The target is a DUF5675 domain-containing protein: MDLTVLRYSSGADSTLGLLYMDRKFACYTLEDEHREKKVYGETRIPAGRYRVVLRTVGSHHERYKQKFPEFHKGMLHITNVPNFTDILIHIGNTDDDTAGCLLVGESSYSNVNQPGRINSSTVAYKRIYPIIVSALEKGDEVWISYLDEVNFE

The starting design is a 68-residue minibinder: SVMEELFKRARELMLERKKELVKEGIVSENVKPQFWYMPIGDNEFLVAVILATKQGRHIHKDYEVKIN

Predicted complex (target, then binder):
């Protein structure tokens, strides 16, 4: 399974994107802003291709295990990111919620003149999470590629 | 080149989509469309066109584009 994040809008406080699963649109995304040097908790991960695995340790795992016992089997962990640890796909609506992670939502709002946001993050997460986990449980590799913005003149 | 033709095609799609959404009253005439693309085959691309509504919500439409 190939996940692709197309980063289409880089704002001062956030990055907005489109998530595709096997080239089919899945949901909107939000990440931290771009920085040339990492600022801890305030920097999006580098463009690249990363493996996704289940992670069954940490505070997000324990929180989601309690909140979503019917479906939660672990956090979706984006691994081998240079100089980043604990990068997850999870629920949240703004850059205050992310700390370098990938947030998912059903709708997206402009980050050009305001901080930007996504809405209905829990709805989007509950829809896409089982699809990704099913691929992992079948023994398929799951990879996520982040593509930076196209300079459009 | 393939990339020059893709960007020309993407600009056309953005203008056409903007005209549609302006006519429907969903976006303003002053909106600046955004686009992205990814390869999906040999000289074949998915082009995403994104516009902000008058309320600031983003809407997108995907197009499959083949370049000769």
């Amino acid at each position: 399974m190939d996940l692709t994040v197309l980063r289409y809008s880089s704002g001062a406080d956030s990055t907005l994107g489109l998530l595709y699963m096997d080239r089919k649109f899945a949901c909107y995304t939000l990440e931290d802003e771009h920085r040339e040097k990492k600022v801890y908790g305030e920097t999006r991960i580098p463009a690249g291709r990363y493996r996704v695995v289940l992670r069954t340790v940490g505070s997000h795992h324990e929180r989601y295990k309690q909140k979503f016992p019917e479906f939660h089997k672990g956090m979706l962990h984006i691994t081998n990111v240079p100089n980043f640890t604990d990068i997850l796909i999870h629920i949240g609506n703004t850059d205050d919620d992310t700390a370098g992670c990938l947030l998912v939502g059903e709708s997206s709002y402009s980050n050009v003149n305001q901080p930007g946001r996504i809405n209905s993050s829990t709805v989007a997460y509950k829809r896409i999470y089982p699809i990704i986990v099913s691929a992992l449980e079948k023994g398929d590799e799951v990879w996520i590629s982040y593509l930076d913005e196209v300079n459009f003149e | 080149s393939v990339m020059e033709e893709l960007f020309k095609r993407a600009r056309e799609l953005m203008l056409e989509r903007k005209k549609e959404l302006v006519k429907e009253g969903i976006v303003s005439e002053n909106v600046k469309p955004q686009f992205w693309y990814m390869p999906i085959g040999d000289n074949e691309f998915l082009v995403a066109v994104i516009l902000a509504t008058k309320q600031g919500r983003h809407i997108h439409k995907d197009y499959e584009v083949k370049i000769n």

Three binder strands lie across a largely aromatic target surface that includes L6, Y8, L18, Y20, F25 and Y28. The third strand pairs with target S108 and S110, while the first reaches target R23 and the tail around F152. All structures and outcomes here are computed predictions, and no binding has been measured.

## Variant 1

Problem: Binder M38, in the first strand, rests against target T4, Y20 and R23. What does M38->D do?

Solution: Predicted affinity falls. Aspartate loses all three contacts and touches target L147 instead, probably being too short and polar to fill methionine's place.

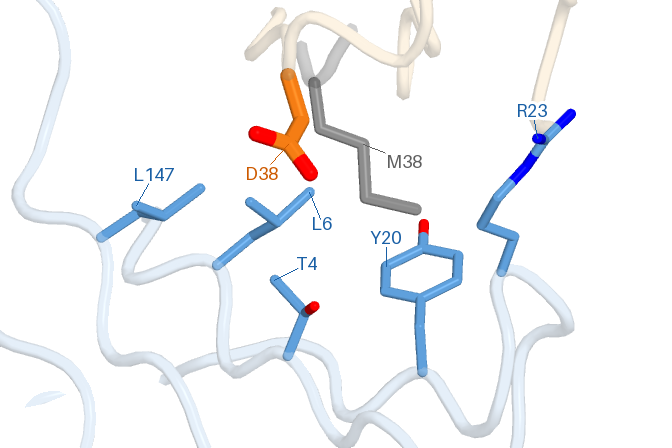
M38->D near target T4, Y20, R23 and L147, with the old side chain gray, the new one orange and target residues blue. The close-ups each come from a single predicted structure, whose polar contacts are dashed; a bond that most other predictions lack is treated as absent in the text.

## Variant 2

Problem: In the third strand, binder R57 touches target Y109, while binder H58 meets target S108 and S110 and hydrogen-bonds to Y8. How do R57->K and H58->V fare together?

Solution: Predicted affinity rises, and both replacements enter the working design. Lysine still touches target Y109. Valine keeps the backbone pairing with target S108 and trades Y8 and S110 for Y28 and Y109. Its branched, nonpolar shape may suit this strand, though either replacement could be responsible.

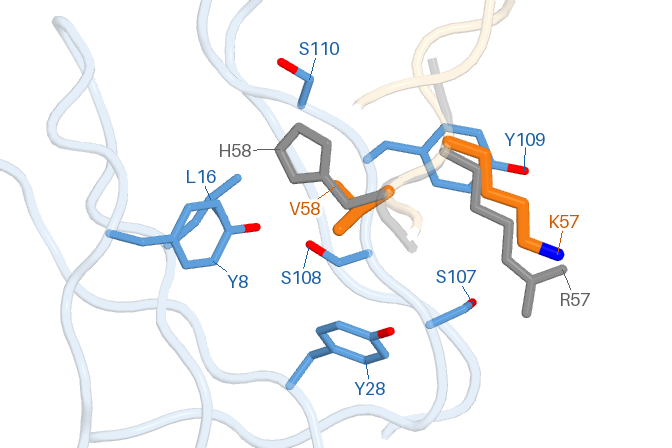
R57->K and H58->V beside target Y8, Y28, S108 and Y109.

## Variant 3

Problem: Binder G56, in the third strand, pairs with the backbone of target S110. Does G56->N matter?

Solution: Predicted affinity is about the same, so glycine stays. Asparagine adds packing and a hydrogen bond at target S110, perhaps offset by bonds lost elsewhere.

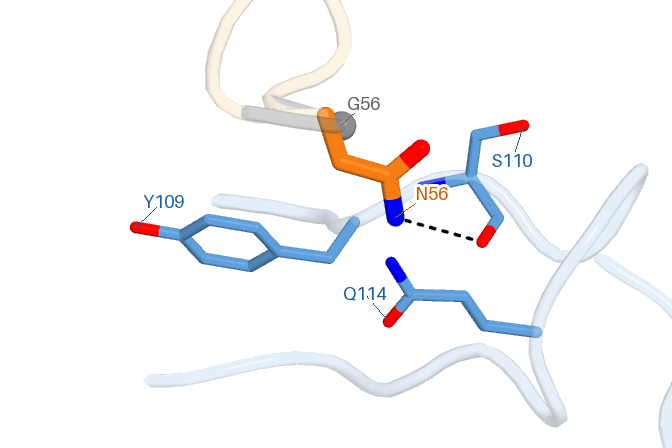
G56->N with target Y109, S110 and Q114.

## Variant 4

Problem: In the first strand, binder Q34 hydrogen-bonds to target Y8 and S9, and binder I40 lies against target R23. What follows from Q34->H with I40->Y?

Solution: Predicted affinity is lower. Tyrosine adds a bond to the backbone of target R23, but histidine loses the one to target S9. That loss may contribute, although the replacements are not separated.

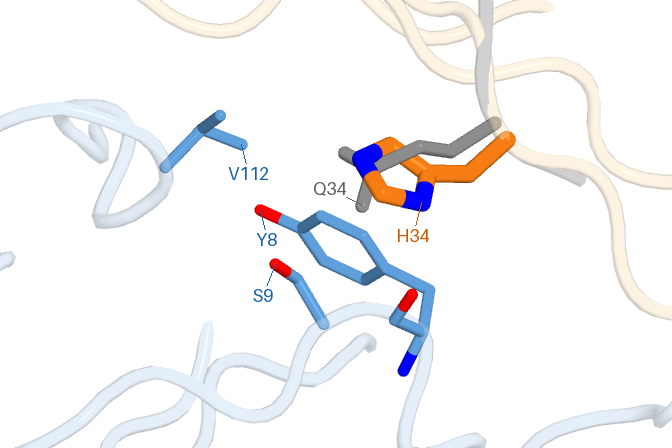
Q34->H near target Y8, S9 and V112.

## Variant 5

Problem: Binder A48, in the second strand, grazes target L18 and Y20, and binder K57 contacts target Y109. What about A48->L with K57->L?

Solution: The pair is inferior by the score. Binder L48 reaches target L6 and Y20, and binder L57 keeps target Y109. Binder H60 switches its hydrogen bond from target Y20 to Y28. The contacts offer no clear cause.

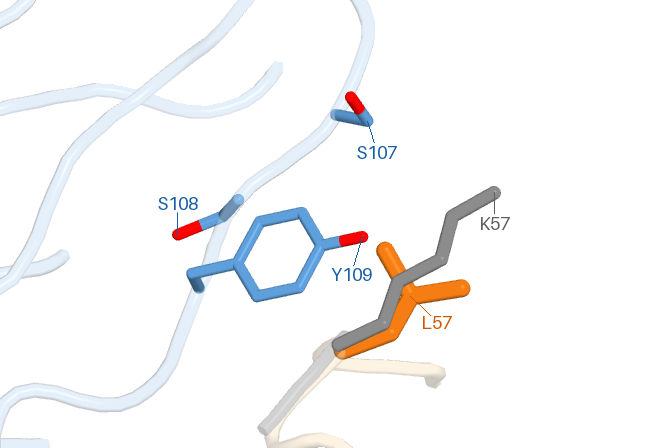
K57->L beside target S107, S108 and Y109.

## Variant 6

Problem: Binder L46, in the second strand, leans on target Y20. How does L46->W compare?

Solution: Predicted affinity falls sharply. Tryptophan gains no new partner, and binder Q34 loses contacts with target Y8 and S9, suggesting that the large ring displaces the sheet.

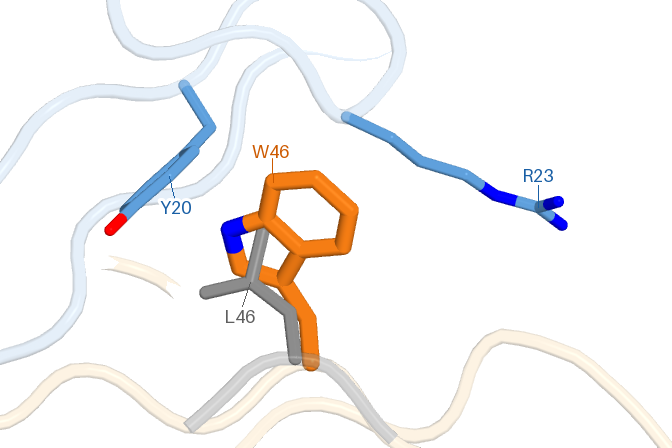
L46->W with target Y20 and R23.

## Variant 7

Problem: Binder Y37, in the first strand, touches target V150, and binder V58 pairs with target S108. What do Y37->A and V58->P do?

Solution: Predicted affinity is far lower, and the binder cannot be placed reliably. Proline lacks the amide hydrogen used in strand pairing, and alanine removes an aromatic ring, so either could be at fault.

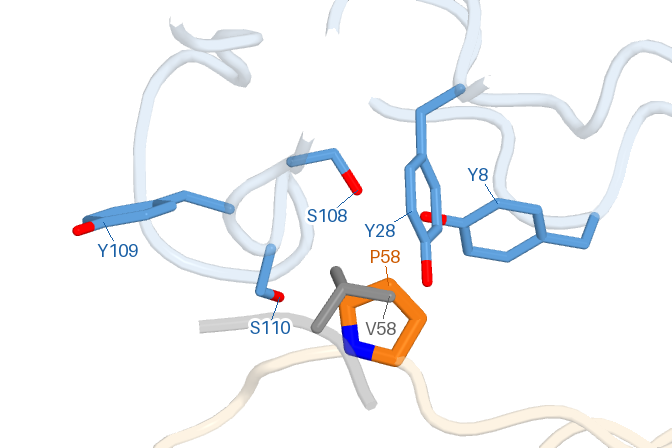
V58->P with target Y28, S108, Y109 and S110.

## Variant 8

Problem: Binder I50, in the second strand, sits against target Y8 and L18. What is the effect of I50->Y?

Solution: Predicted affinity falls. Tyrosine bonds to the backbone of target Y8 but leaves L18, and binder Q34 loses target Y8 and S9. One new bond apparently does not repay those losses.

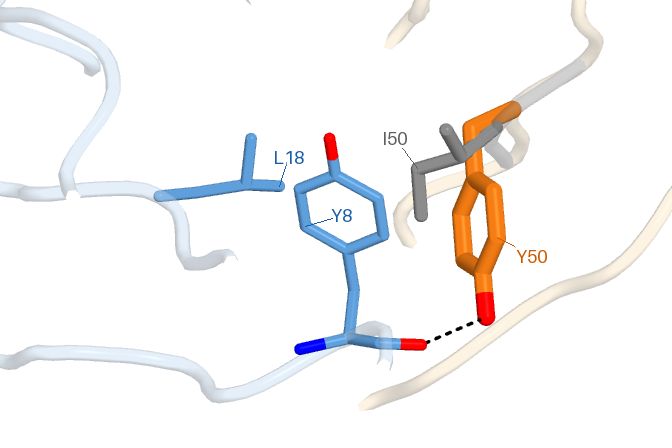
I50->Y beside target Y8 and L18.

## Variant 9

Problem: Binder A10, in the helix, has no steady target contact, while binder G56 pairs with target S110. How does A10->M fare with G56->N?

Solution: Predicted affinity is higher, and both join the working design. Asparagine again adds contacts with target S110. Since it changes little alone, methionine appears to make the difference, by itself or in combination. Binder M10 has no steady target contact here either, so it may act by supporting the fold.

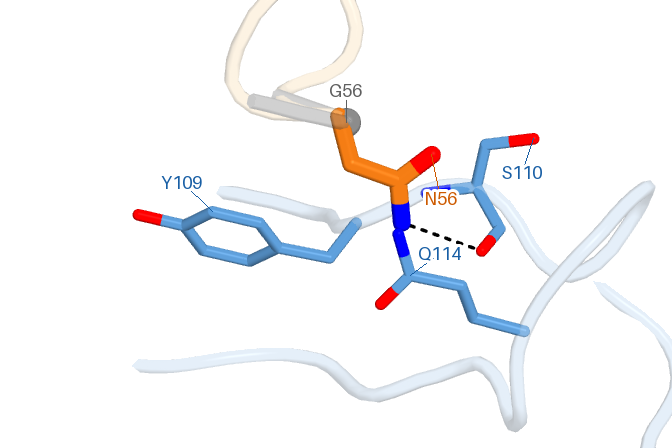
G56->N near target Y109, S110 and Q114.

## Variant 10

Problem: Binder K57 lies along target Y109. What happens with K57->F?

Solution: Predicted affinity falls steeply. Phenylalanine loses target Y109 and only brushes S108. A flexible chain seems to settle against this tyrosine more easily than a rigid ring.

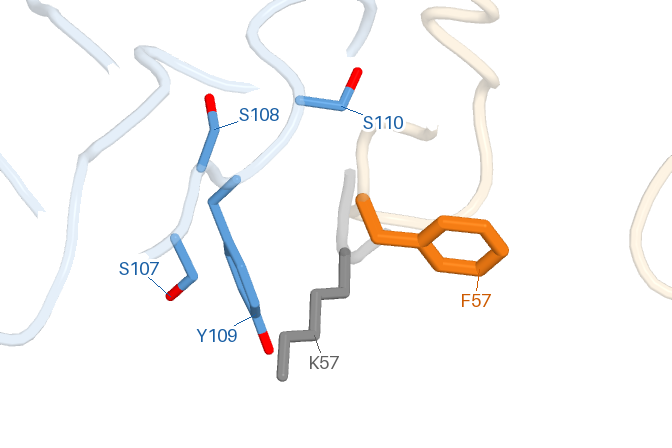
K57->F with target S108, Y109 and S110.

## Variant 11

Problem: Binder F7, in the helix, scarcely reaches target V150, and binder V58 contacts target Y28 and S108 through S110. What comes of F7->N with V58->L?

Solution: This variant is far inferior by the score. Leucine exchanges target Y28 for Y8, and asparagine touches target F152. Losing target Y28 may matter, as may putting a polar residue in a hydrophobic helix position.

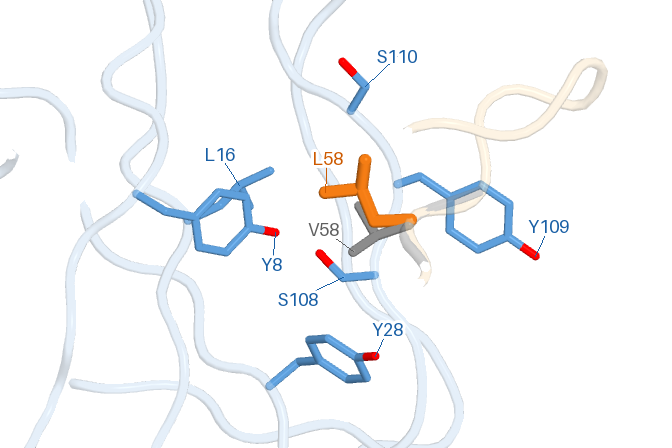
V58->L among target Y8, Y28, S108 and Y109.

## Variant 12

Problem: Binder A52, in the second strand, lightly touches target S110. What does A52->L change?

Solution: Predicted affinity is lower. Leucine presses against target S110, but binder N56 loses its extra bond there and binder Q34 loses contacts too, which suggests crowding.

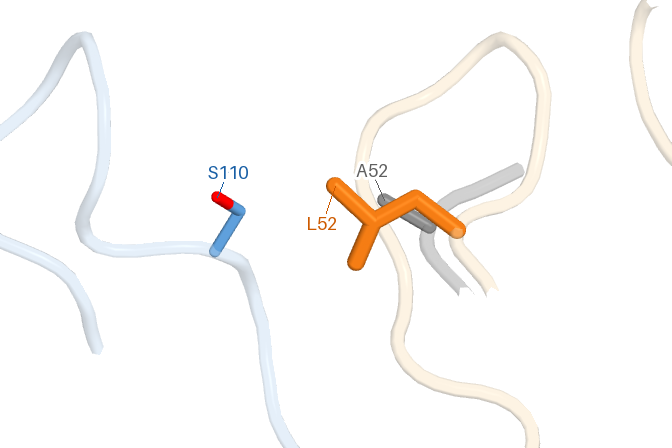
A52->L beside target S110.

## Variant 13

Problem: Binder N56 hydrogen-bonds to target S110 through both backbone and side chain. How does N56->L fare?

Solution: Predicted affinity falls greatly, with no dependable binding arrangement. Glycine also lacks the side-chain bond, so its loss is an unlikely explanation. The position may need a backbone shape that glycine and asparagine adopt more readily than leucine.

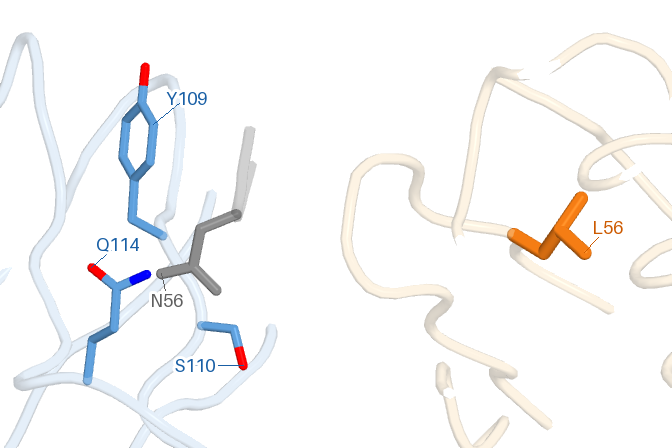
N56->L superimposed on the earlier design's pose, near target Y109, S110 and Q114.

## Variant 14

Problem: Binder P33, in a loop, has no lasting target contact, and binder I50 touches target Y8 and L18. What results from P33->V with I50->Y?

Solution: Predicted affinity is much lower. Tyrosine again gives up target L18 while bonding to Y8, and valine finds no steady partner. Removing proline may add a cost by loosening the loop.

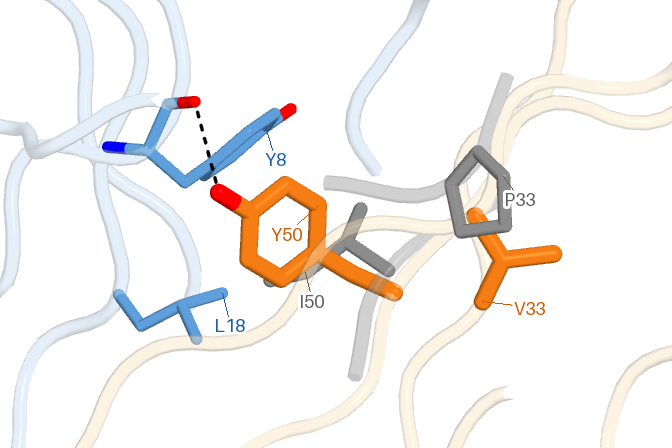
P33->V and I50->Y with target Y8 and L18.

## Variant 15

Problem: In the first strand, binder F35 meets target F152, and binder I40 meets target R23. Do F35->Y and I40->Q shift the balance?

Solution: Predicted affinity is essentially unchanged, and neither is kept. Both retain their partners, and the bond to target R23 uses the binder's backbone, which may explain why it survives.

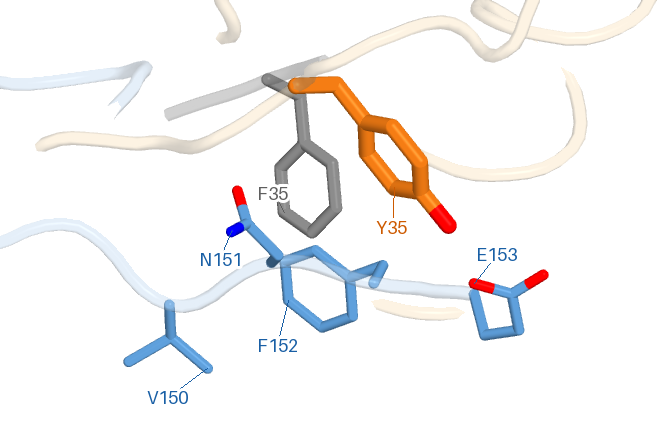
F35->Y near target V150, N151 and F152.

## Variant 16

Problem: Binder W36, in the first strand, contacts target L6, L147 and V150. What does W36->A do?

Solution: Predicted affinity rises, and alanine enters the working design. It touches only target L6, but binder F35 gains target N151 and binder Y37 gains target V150. Removing bulk probably lets the target's tail settle along the strand.

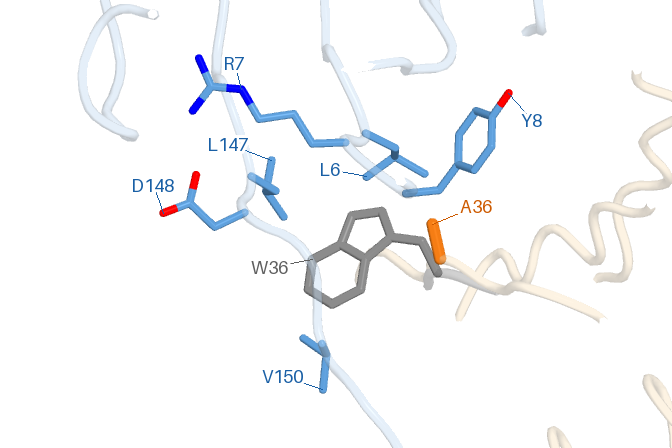
W36->A among target L6, Y8, L147 and V150.

## Variant 17

Problem: Binder Y37 rests on target V150, and binder N56 bonds to target S110. What about Y37->E with N56->L?

Solution: The pair is far inferior by the score, and its placement is uncertain. N56->L has this effect alone in variant 13, so glutamate's share is unknown.

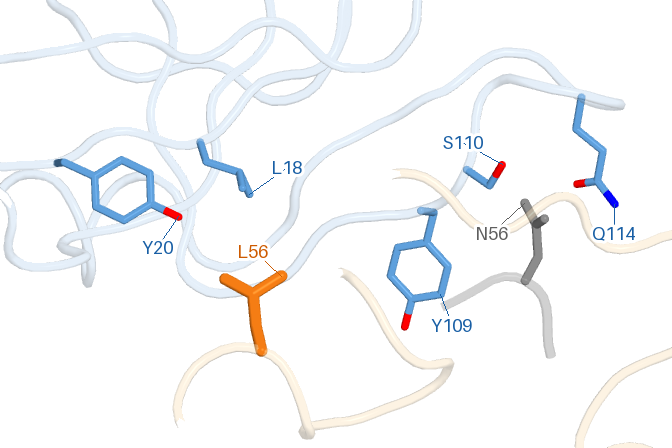
N56->L overlaid on the earlier design's pose, with target Y109, S110 and Q114.

## Variant 18

Problem: Binder F35 now touches target V150, N151 and F152. How does F35->Y fare alone?

Solution: Predicted affinity holds about level, and phenylalanine stays. Tyrosine hydrogen-bonds to the backbone of all three, but these bonds may merely replace ones to water.

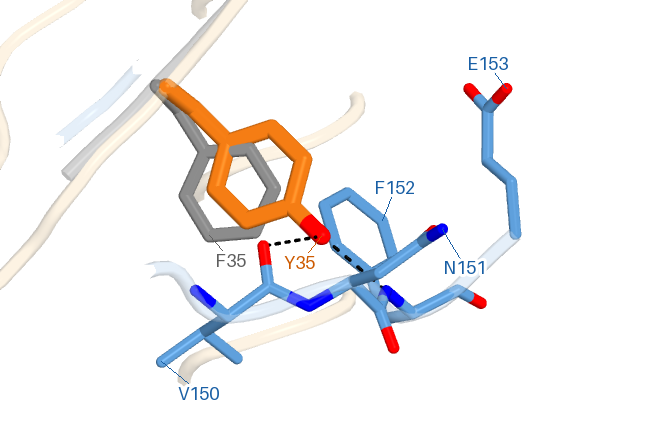
F35->Y beside target V150, N151 and F152.

## What the predictions favor

The best design carries A10->M, W36->A, G56->N, R57->K and H58->V, and its predicted affinity is far higher than that of the start. In its confidently modelled interface, binder helix residues F7, M10, R11 and M14 gather around target F152.

Its sequence is: SVMEELFKRMRELMLERKKELVKEGIVSENVKPQFAYMPIGDNEFLVAVILATKQNKVIHKDYEVKIN

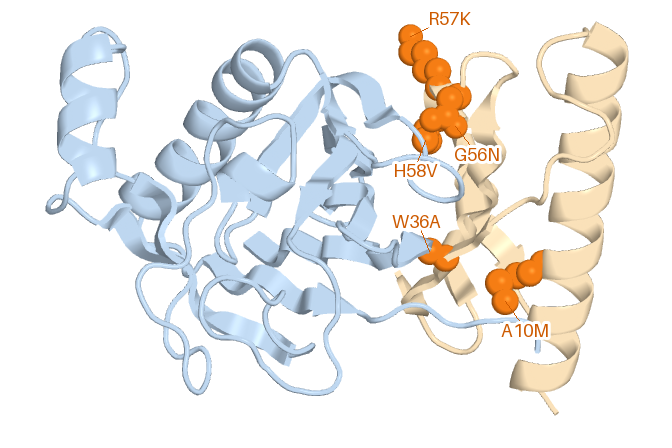
The final complex, with the target pale blue, the binder pale orange and side chains that differ from the start as orange spheres.

The predictions favor a binder strand paired with target S108 and S110, carrying asparagine or glycine at 56 and the combination of lysine at 57 and valine at 58. Over target Y8, L18 and Y20, they favor medium-sized nonpolar side chains at binder 38, 46 and 50, flanked by hydrogen bonds from binder Q34, H60 and D62. Along the target's tail, they favor a small residue at binder 36 between aromatics at 35 and 37, with methionine at 10 in the helix.

The predictions disfavor aspartate at binder 38, large rings at 46, 50 and 57, and leucine at 52 or 56. Proline at 58 is also suspect, though tested only in a pair. Extra bulk or an extra hydrogen bond offers little predicted benefit when it disturbs the contacts around it.